# An antibody against a helix-and-loop surface of an HPt domain

The surface we will follow consisted of an exposed helix, the turn at its end, and a neighbouring loop leading into another helix. It offered small hydrophobic patches among amides and acids, and it belonged to an HPt domain-containing protein from Alteromonadaceae.

Target: MVLDKQEALDRLGGNIDLLKMLVTKFVGDYQAIPQDINQFLAAGNTEEALRYVHSIKGAAANLGMHDLMQSAKVCEDNIRANNSLTDSEISELDNAYQAVVSASQQL

Starting antibody Fv: VH: EVQLVESGGGLVQPDGSLRLSCAVSGYDKNNGSMMNWIRQTPGKGLEWVASVAKLPVPRYNPSVKGRITISRDGSKNTFYLQMNSLRAEDTAVYYCAKIESKNKLVVLGVWGQGTLVTVSS VL: DIQLTQSPSSLSASVGDRVTITCRASKSLKYKSNSLLNWYQQKPGRAPKLLIYAASKLQSGVPSRFSGSGSGTDFTLTISSLQPEDFATYYCQQSYLLDFTFGQGTKVEIK

Computed backbone of the complex, before any changes:
Amino acid sequence: MVLDKQEALDRLGGNIDLLKMLVTKFVGDYQAIPQDINQFLAAGNTEEALRYVHSIKGAAANLGMHDLMQSAKVCEDNIRANNSLTDSEISELDNAYQAVVSASQQL
Amino acid sequence: EVQLVESGGGLVQPDGSLRLSCAVSGYDKNNGSMMNWIRQTPGKGLEWVASVAKLPVPRYNPSVKGRITISRDGSKNTFYLQMNSLRAEDTAVYYCAKIESKNKLVVLGVWGQGTLVTVSS
Amino acid sequence: DIQLTQSPSSLSASVGDRVTITCRASKSLKYKSNSLLNWYQQKPGRAPKLLIYAASKLQSGVPSRFSGSGSGTDFTLTISSLQPEDFATYYCQQSYLLDFTFGQGTKVEIK
Repeated sequence: MVLDKQEALDRLGGNIDLLKMLVTKFVGDYQAIPQDINQFLAAGNTEEALRYVHSIKGAAANLGMHDLMQSAKVCEDNIRANNSLTDSEISELDNAYQAVVSASQQL
Repeated sequence: EVQLVESGGGLVQPDGSLRLSCAVSGYDKNNGSMMNWIRQTPGKGLEWVASVAKLPVPRYNPSVKGRITISRDGSKNTFYLQMNSLRAEDTAVYYCAKIESKNKLVVLGVWGQGTLVTVSS
Repeated sequence: DIQLTQSPSSLSASVGDRVTITCRASKSLKYKSNSLLNWYQQKPGRAPKLLIYAASKLQSGVPSRFSGSGSGTDFTLTISSLQPEDFATYYCQQSYLLDFTFGQGTKVEIK
């Protein structure tokens, strides 16, 4: 599920204006996922990379973005296991984010 | 100040093997940042070959995948490039280069002086 | 994979001339408020030396006659008044992807 509007609304007590504001802020905060991750990993900032993907996972879960949450969990699990992220995994995360961006335009 | 010194270059026959080393010395405030091998053929430009960062899975240019391995000896602050099945097109000066962070942007900021690899028939 | 195309491949100029070198990327290099395009100078027998990062930011210790401009896909390195020590080969390089592709180089020679 790219964006479960009803689940997110239920969590927010039915406040559609708050949902729209939170989704708009989320979309703005994560516009450059591949480059953000690349900067952290190339600099050797593994803890920042972990915090970054963990934050995406948490926000996506709270806003009903289940596909994005799952893609972020894959990235998080790999970093915790001291594994690198492949270009494919980073691309999958960004693709899931872009799907959220498209779905958010119908809120 | 970080300094990088490459070694291990030389003359090698086609299909041969060679191991290049990159020794890291001096104070490194960017410890764990990505280390890279960049090569330059005579009369041609610069080509990224391989890199490895704190997370251990290396990255390779597709043109060299399967023949070249990058690795790190963390106990000696040394990086290696193992080159197998060498060909004439592998003749180049090989540089090691280290990522630095500038205003939260990463750049290839520290370079060694290079080591020449010549593959002659 | 991002291709960088420099122009010209070589040029001849006199001391005091204004020199421009262009670099075109096969896709946009924009990242937030920056473009992730760097410029290097290389003299014969020496390693490349960083001049400009993020399209327009001057590296510490580089003379102010060097400047970078451009955004997205089209970038320019300018030397406002060429000095004898500026005869070298210049490379653009992208750090938008971690494959770090380079332009083919521009050789600047004394006329």

Nothing here was measured, and every structure and outcome was a computed prediction. H: and L: mark the binder's heavy and light chains, target residues have no prefix, and numbering runs sequentially along each chain. Each step modified the baseline, the best design up to that point.

## The helix end and the neighbouring loop

The first step was H:S33Q, in CDR-H1, where the serine rested against A43. When this went into the binder, predicted affinity fell, and it was dropped. Glutamine still lay against A43, so the contacts did not explain the loss.

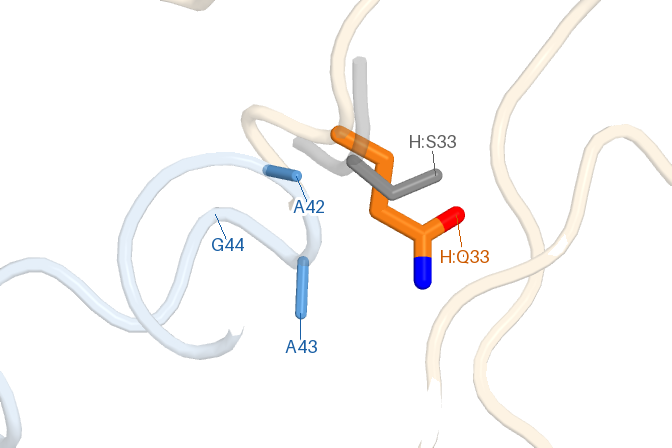
H:S33Q is shown with the old side chain in gray, the new one in orange, and target residues A42, A43 and G44 in blue. The close-ups each come from a single predicted structure, whose polar contacts are dashed; the description keeps to bonds found in a majority of the models.

Next came H:I99T, in CDR-H3, whose isoleucine only grazed A42 and A43. Carrying it, the binder was predicted to be weaker than the baseline, so isoleucine stayed. Threonine settled against A42, and the L:S95 backbone gained a hydrogen bond to Q39. Those gains left the result unexplained, though isoleucine may have supported the antibody's own loops.

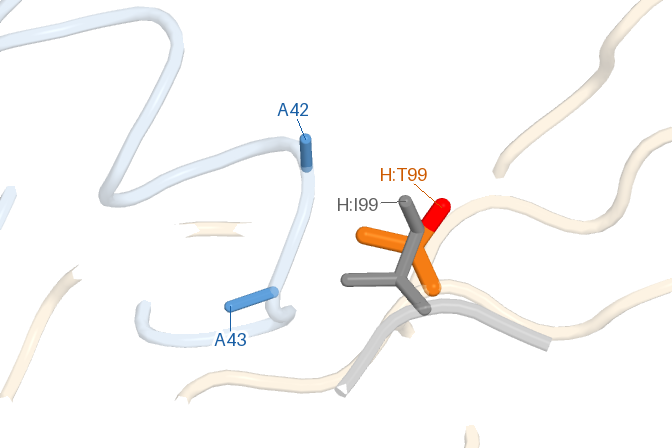
H:I99T is shown beside target residues A42 and A43.

H:P56L replaced a CDR-H2 proline that brushed N82. With this substitution, computed affinity rose, giving a new baseline. The leucine met L41, as did H:L55, which also formed a backbone hydrogen bond with L85. H:K54 reached T46, while packing on S84 was lost. Removing the proline ring probably let the loop settle differently and cover a hydrophobic patch.

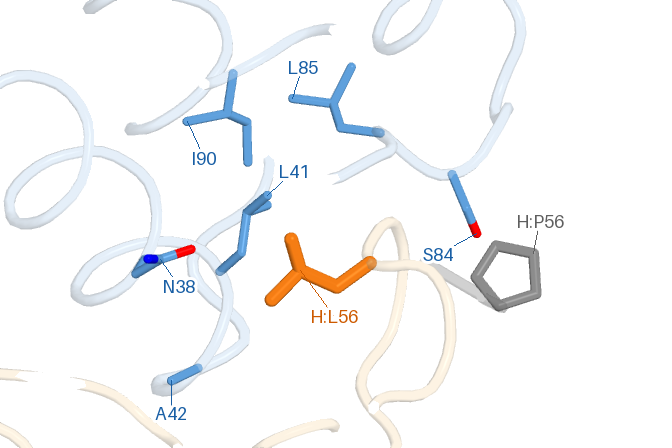
H:P56L is shown near target residues L41, A42 and L85, with the old binder overlaid on the new pose.

## CDR-H2 and the light-chain edge

H:L56M/L:Y31R changed that leucine on L41 and a CDR-L1 tyrosine that covered A32, Q35, D36 and Q39, hydrogen bonding to D36. In this mutant, predicted binding was greatly diminished, and the baseline stood. Methionine touched N38, L41 and A42, but H:L55 lost its bond to L85. Arginine kept A32 and formed a salt bridge with D36, leaving Q35 and Q39. Either the disturbed loop or the missing ring could have been responsible.

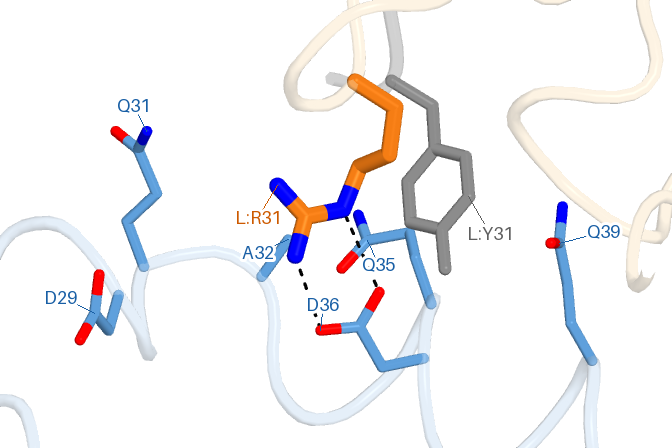
L:Y31R is shown with target residues A32, Q35, D36 and Q39.

H:K54R exchanged a lysine that leaned on T46. Applied to the baseline, it was modelled as binding-neutral and was not kept. Arginine leaned on T46 too, suggesting that either long, positive side chain would serve.

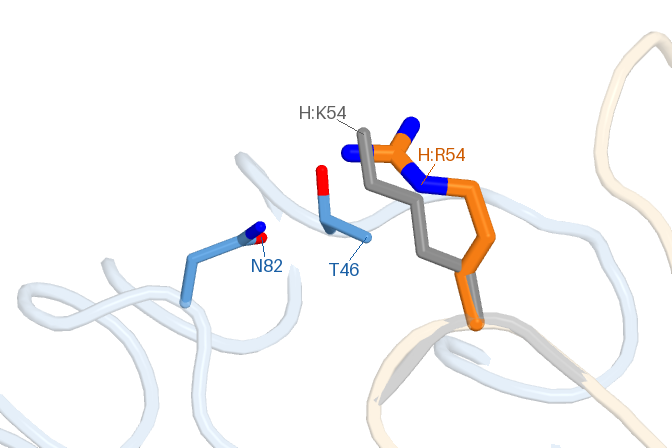
H:K54R is shown with target residues T46 and N82.

H:G32A/L:Y96P altered a glycine that skimmed G44 and a CDR-L3 tyrosine lying against Q35. With both, the modelled complex seemed just as tightly bound, and the baseline was unchanged. Proline largely withdrew from Q35, while alanine met G44, H:N30 bonded to the A43 backbone, H:L55 reached I79 and L:L97 reached P34. Gains and losses may have cancelled.

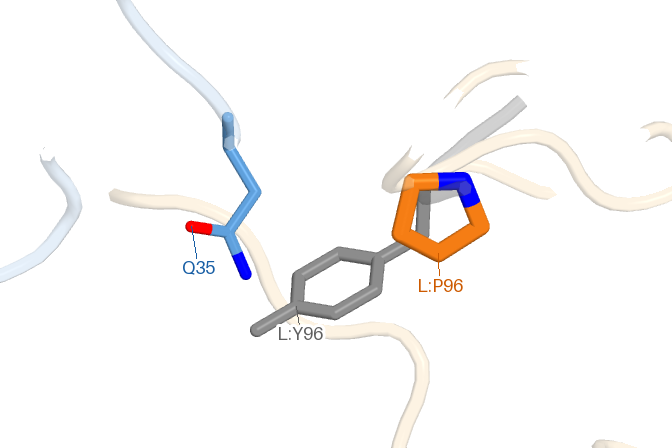
L:Y96P is shown beside target residue Q35.

H:L55Y/L:Y31R again replaced the tyrosine over D36, this time with a change to the leucine that touched L41, T46, N82 and N83. When the pair went in, predicted affinity fell steeply, and both were discarded. H:Y55 made broad contact, but its backbone bonded to S84 instead of L85, and H:V57 lost its own bond to L85. L:R31 bonded to D36 and Q39 without reproducing the ring's packing. Both steps containing L:Y31R also disturbed the pairing with L85, so the two possible causes could not be separated.

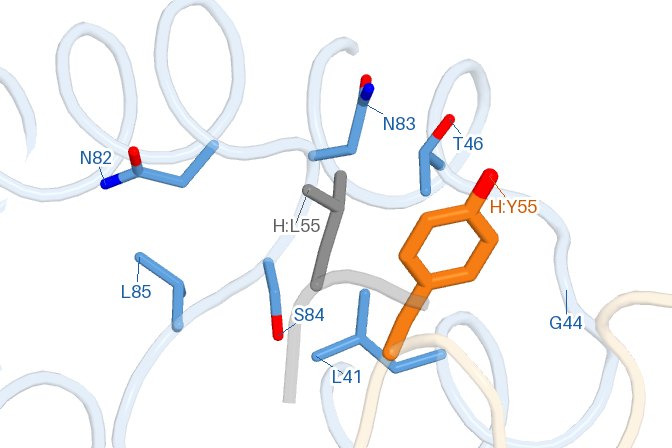
H:L55Y is shown among target residues L41, T46, N83, S84 and L85.

H:V57L enlarged a valine that touched T86 and paired its backbone with L85. Carrying it, the binder was expected to be no different in strength, and valine stayed. Leucine lost the backbone bond but touched both S84 and T86, while H:L55 reached I79. The extra packing perhaps compensated.

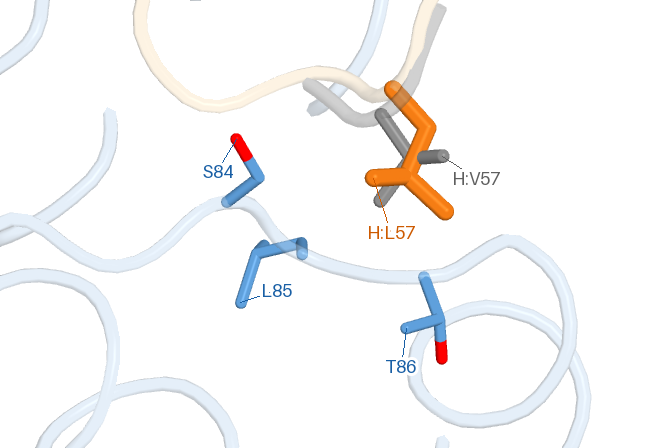
H:V57L is shown with target residues S84, L85 and T86.

## Around the turn and along the helix

H:S33Q/H:S101E changed two serines, the first resting on A43 and the second, in CDR-H3, scarcely reaching it. With these, predicted affinity rose, and the pair joined the baseline. Glutamine hydrogen bonded to the A43 backbone, and H:N30 to the backbones of A43 and G44. Glutamate lay against A43 and bonded to N45, despite the like charge of nearby E48. Better hydrogen bonding around the turn was a plausible reason. Since H:S33Q alone had hurt an earlier baseline, glutamate may have been the key, but it was never tried alone.

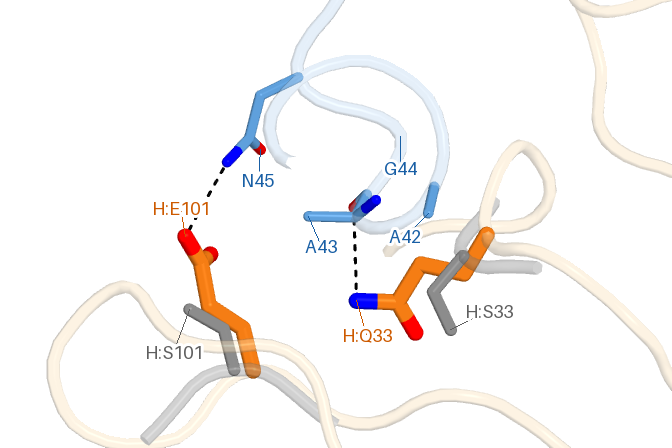
H:S33Q/H:S101E is shown with target residues A42, A43, G44 and N45.

H:V57A/L:L98P shortened the valine beside L85 and T86 and replaced a CDR-L3 leucine that touched N38. In this mutant, computed binding was enhanced, and both substitutions were carried forward. Alanine kept the valine's contacts, whereas proline hardly reached N38. The gains lay elsewhere: H:L56 met A42, L:L36 met Q35, and the L:L97 backbone bonded to Q35. Proline may have shaped its loop favorably, or alanine may have allowed a closer fit.

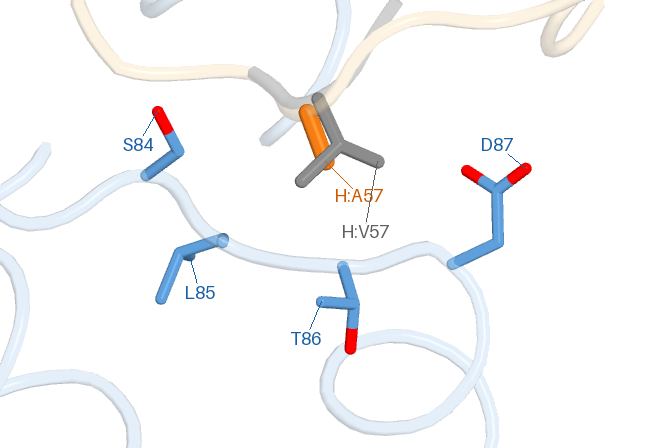
H:V57A is shown with target residues S84, L85, T86 and D87.

H:L105H/H:V106L changed neighbours in CDR-H3. The leucine grazed Q39, while the valine covered A42 and A43 and bonded to Q39 through its backbone. Applied to the baseline, the pair was predicted to be binding-neutral and was left out. Histidine found no lasting contact. H:L106 lay against Q39 and A43, and that packing may have offset the lost hydrogen bond and A42 contact.

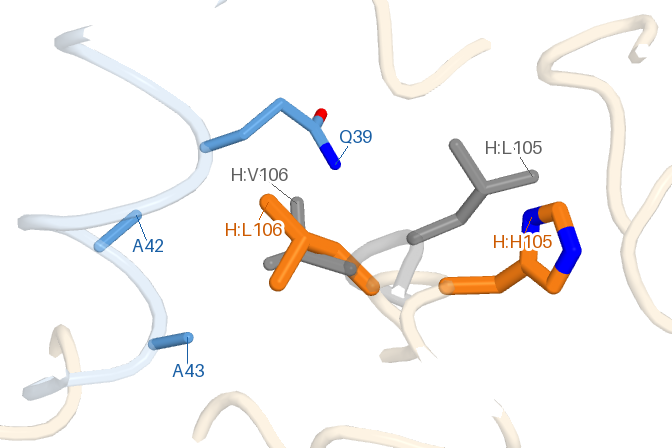
H:L105H/H:V106L is shown with target residues Q39, A42 and A43.

H:Q33G removed the side chain that touched A43 and bonded to its backbone. With glycine, the modelled complex seemed as tightly bound as before, and glutamine was retained. Glycine only skimmed the helix end, H:N30 let go of G44, and L:L36 left Q35. The contacts did not explain this tolerance, but glutamine appeared dispensable in this setting.

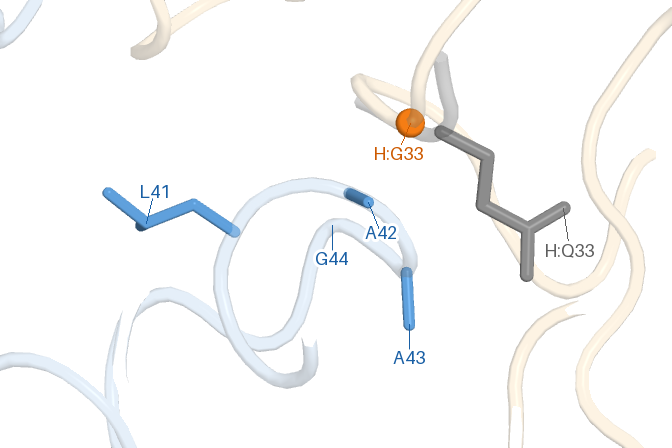
H:Q33G is shown with target residues L41, A42, A43 and G44.

## CDR-L3 and the heavy-chain loops

H:L105Y/L:L97E replaced the leucine grazing Q39 and the leucine whose backbone bonded to Q35. When these went into the binder, predicted affinity fell, and neither was kept. Tyrosine still only grazed Q39, glutamate had no stable contact, and H:R59 lost a hydrogen bond to N38. H:V106 also lost its Q39 bond and A42 contact, but similar losses had been tolerated earlier, making Q35 and N38 the likelier explanation.

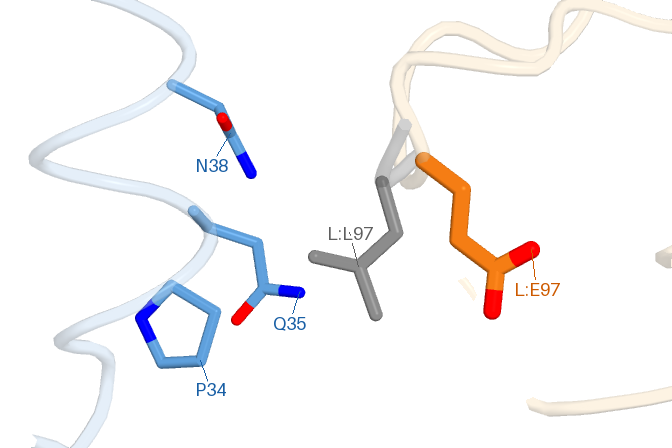
L:L97E is shown with target residues P34, Q35 and N38.

H:L56A/L:L97V trimmed the leucine covering L41 and A42, along with the one bonded to Q35. Carrying both, the binder was predicted to be far weaker than the baseline, which stood. Alanine kept only L41, and valine made no steady contact. H:L55 also came off L41, H:E101 off A43 and L:L36 off Q35. The smaller side chains probably loosened packing across the interface, though their separate shares were unknown.

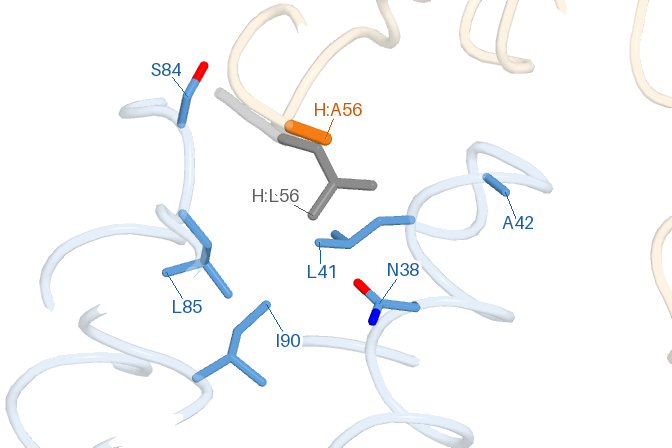
H:L56A is shown with target residues N38, L41, A42, L85 and I90.

H:L55N/H:R59Y changed the leucine against L41, T46 and N82, and the arginine that bonded to N38 and formed a salt bridge with D87. With this pair, computed affinity fell sharply, and it was rejected. Asparagine kept L41 and the L85 backbone bond, adding hydrogen bonds to T46 and the N83 backbone. Tyrosine merely rested on D87. The new bonds apparently could not repay the loss of the charge pair, of hydrophobic surface, or of both.

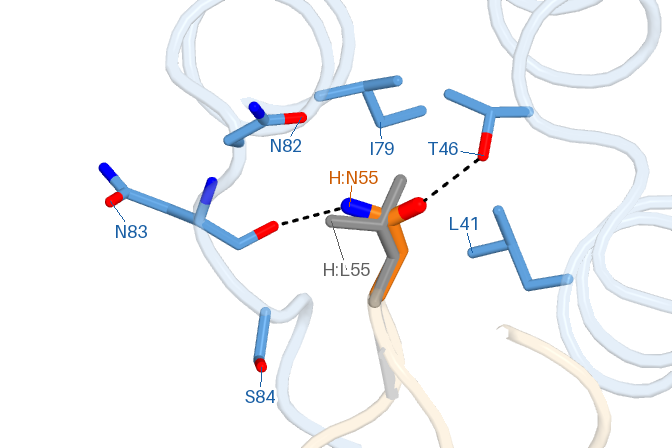
H:L55N is shown with target residues L41, T46, N82 and N83.

## The whole interface

The best design carried H:S33Q/H:P56L/H:V57A/H:S101E/L:L98P and was predicted to bind far better than the start.

Final design: VH: EVQLVESGGGLVQPDGSLRLSCAVSGYDKNNGQMMNWIRQTPGKGLEWVASVAKLLAPRYNPSVKGRITISRDGSKNTFYLQMNSLRAEDTAVYYCAKIEEKNKLVVLGVWGQGTLVTVSS VL: DIQLTQSPSSLSASVGDRVTITCRASKSLKYKSNSLLNWYQQKPGRAPKLLIYAASKLQSGVPSRFSGSGSGTDFTLTISSLQPEDFATYYCQQSYLPDFTFGQGTKVEIK

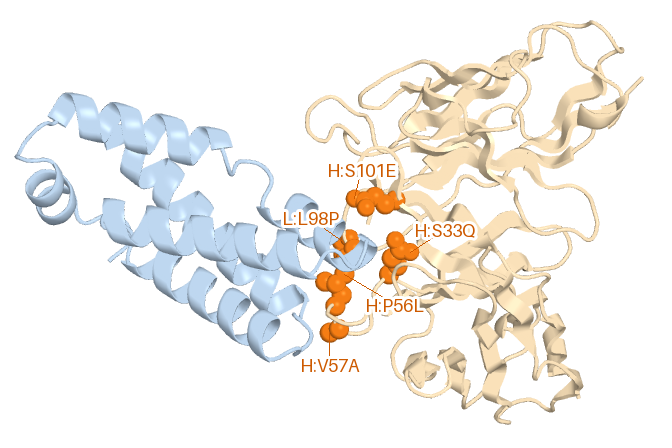
The final complex is shown with the target in pale blue, the binder in pale orange, and side chains that differ from the start as orange spheres.

So what did this target want? The predictions favored leucines at H:55 and H:56, covering L41 and A42, with the CDR-H2 backbone paired to L85. Alanine sufficed at H:57. Around the turn they favored hydrogen-bonding side chains, with H:E101 facing N45 and H:N30 facing the backbone, while the H:M34 backbone held A42.

At the edges, the favored design set positive charges against acids, H:R59 at D87 and L:K32 at D36. It also kept the aromatic L:Y31 along the helix and the backbone of leucine L:L97 bonded to Q35. Positions H:54 and H:106 tolerated the conservative changes tried.

The predictions argued against threonine at H:99 and the original proline at H:56. From paired substitutions only, they also warned against replacing the leucines at H:55, H:56 or L:97, the arginine at H:59, or the tyrosine at L:31. New hydrogen bonds and salt bridges did not rescue predicted binding where those residues had been given up.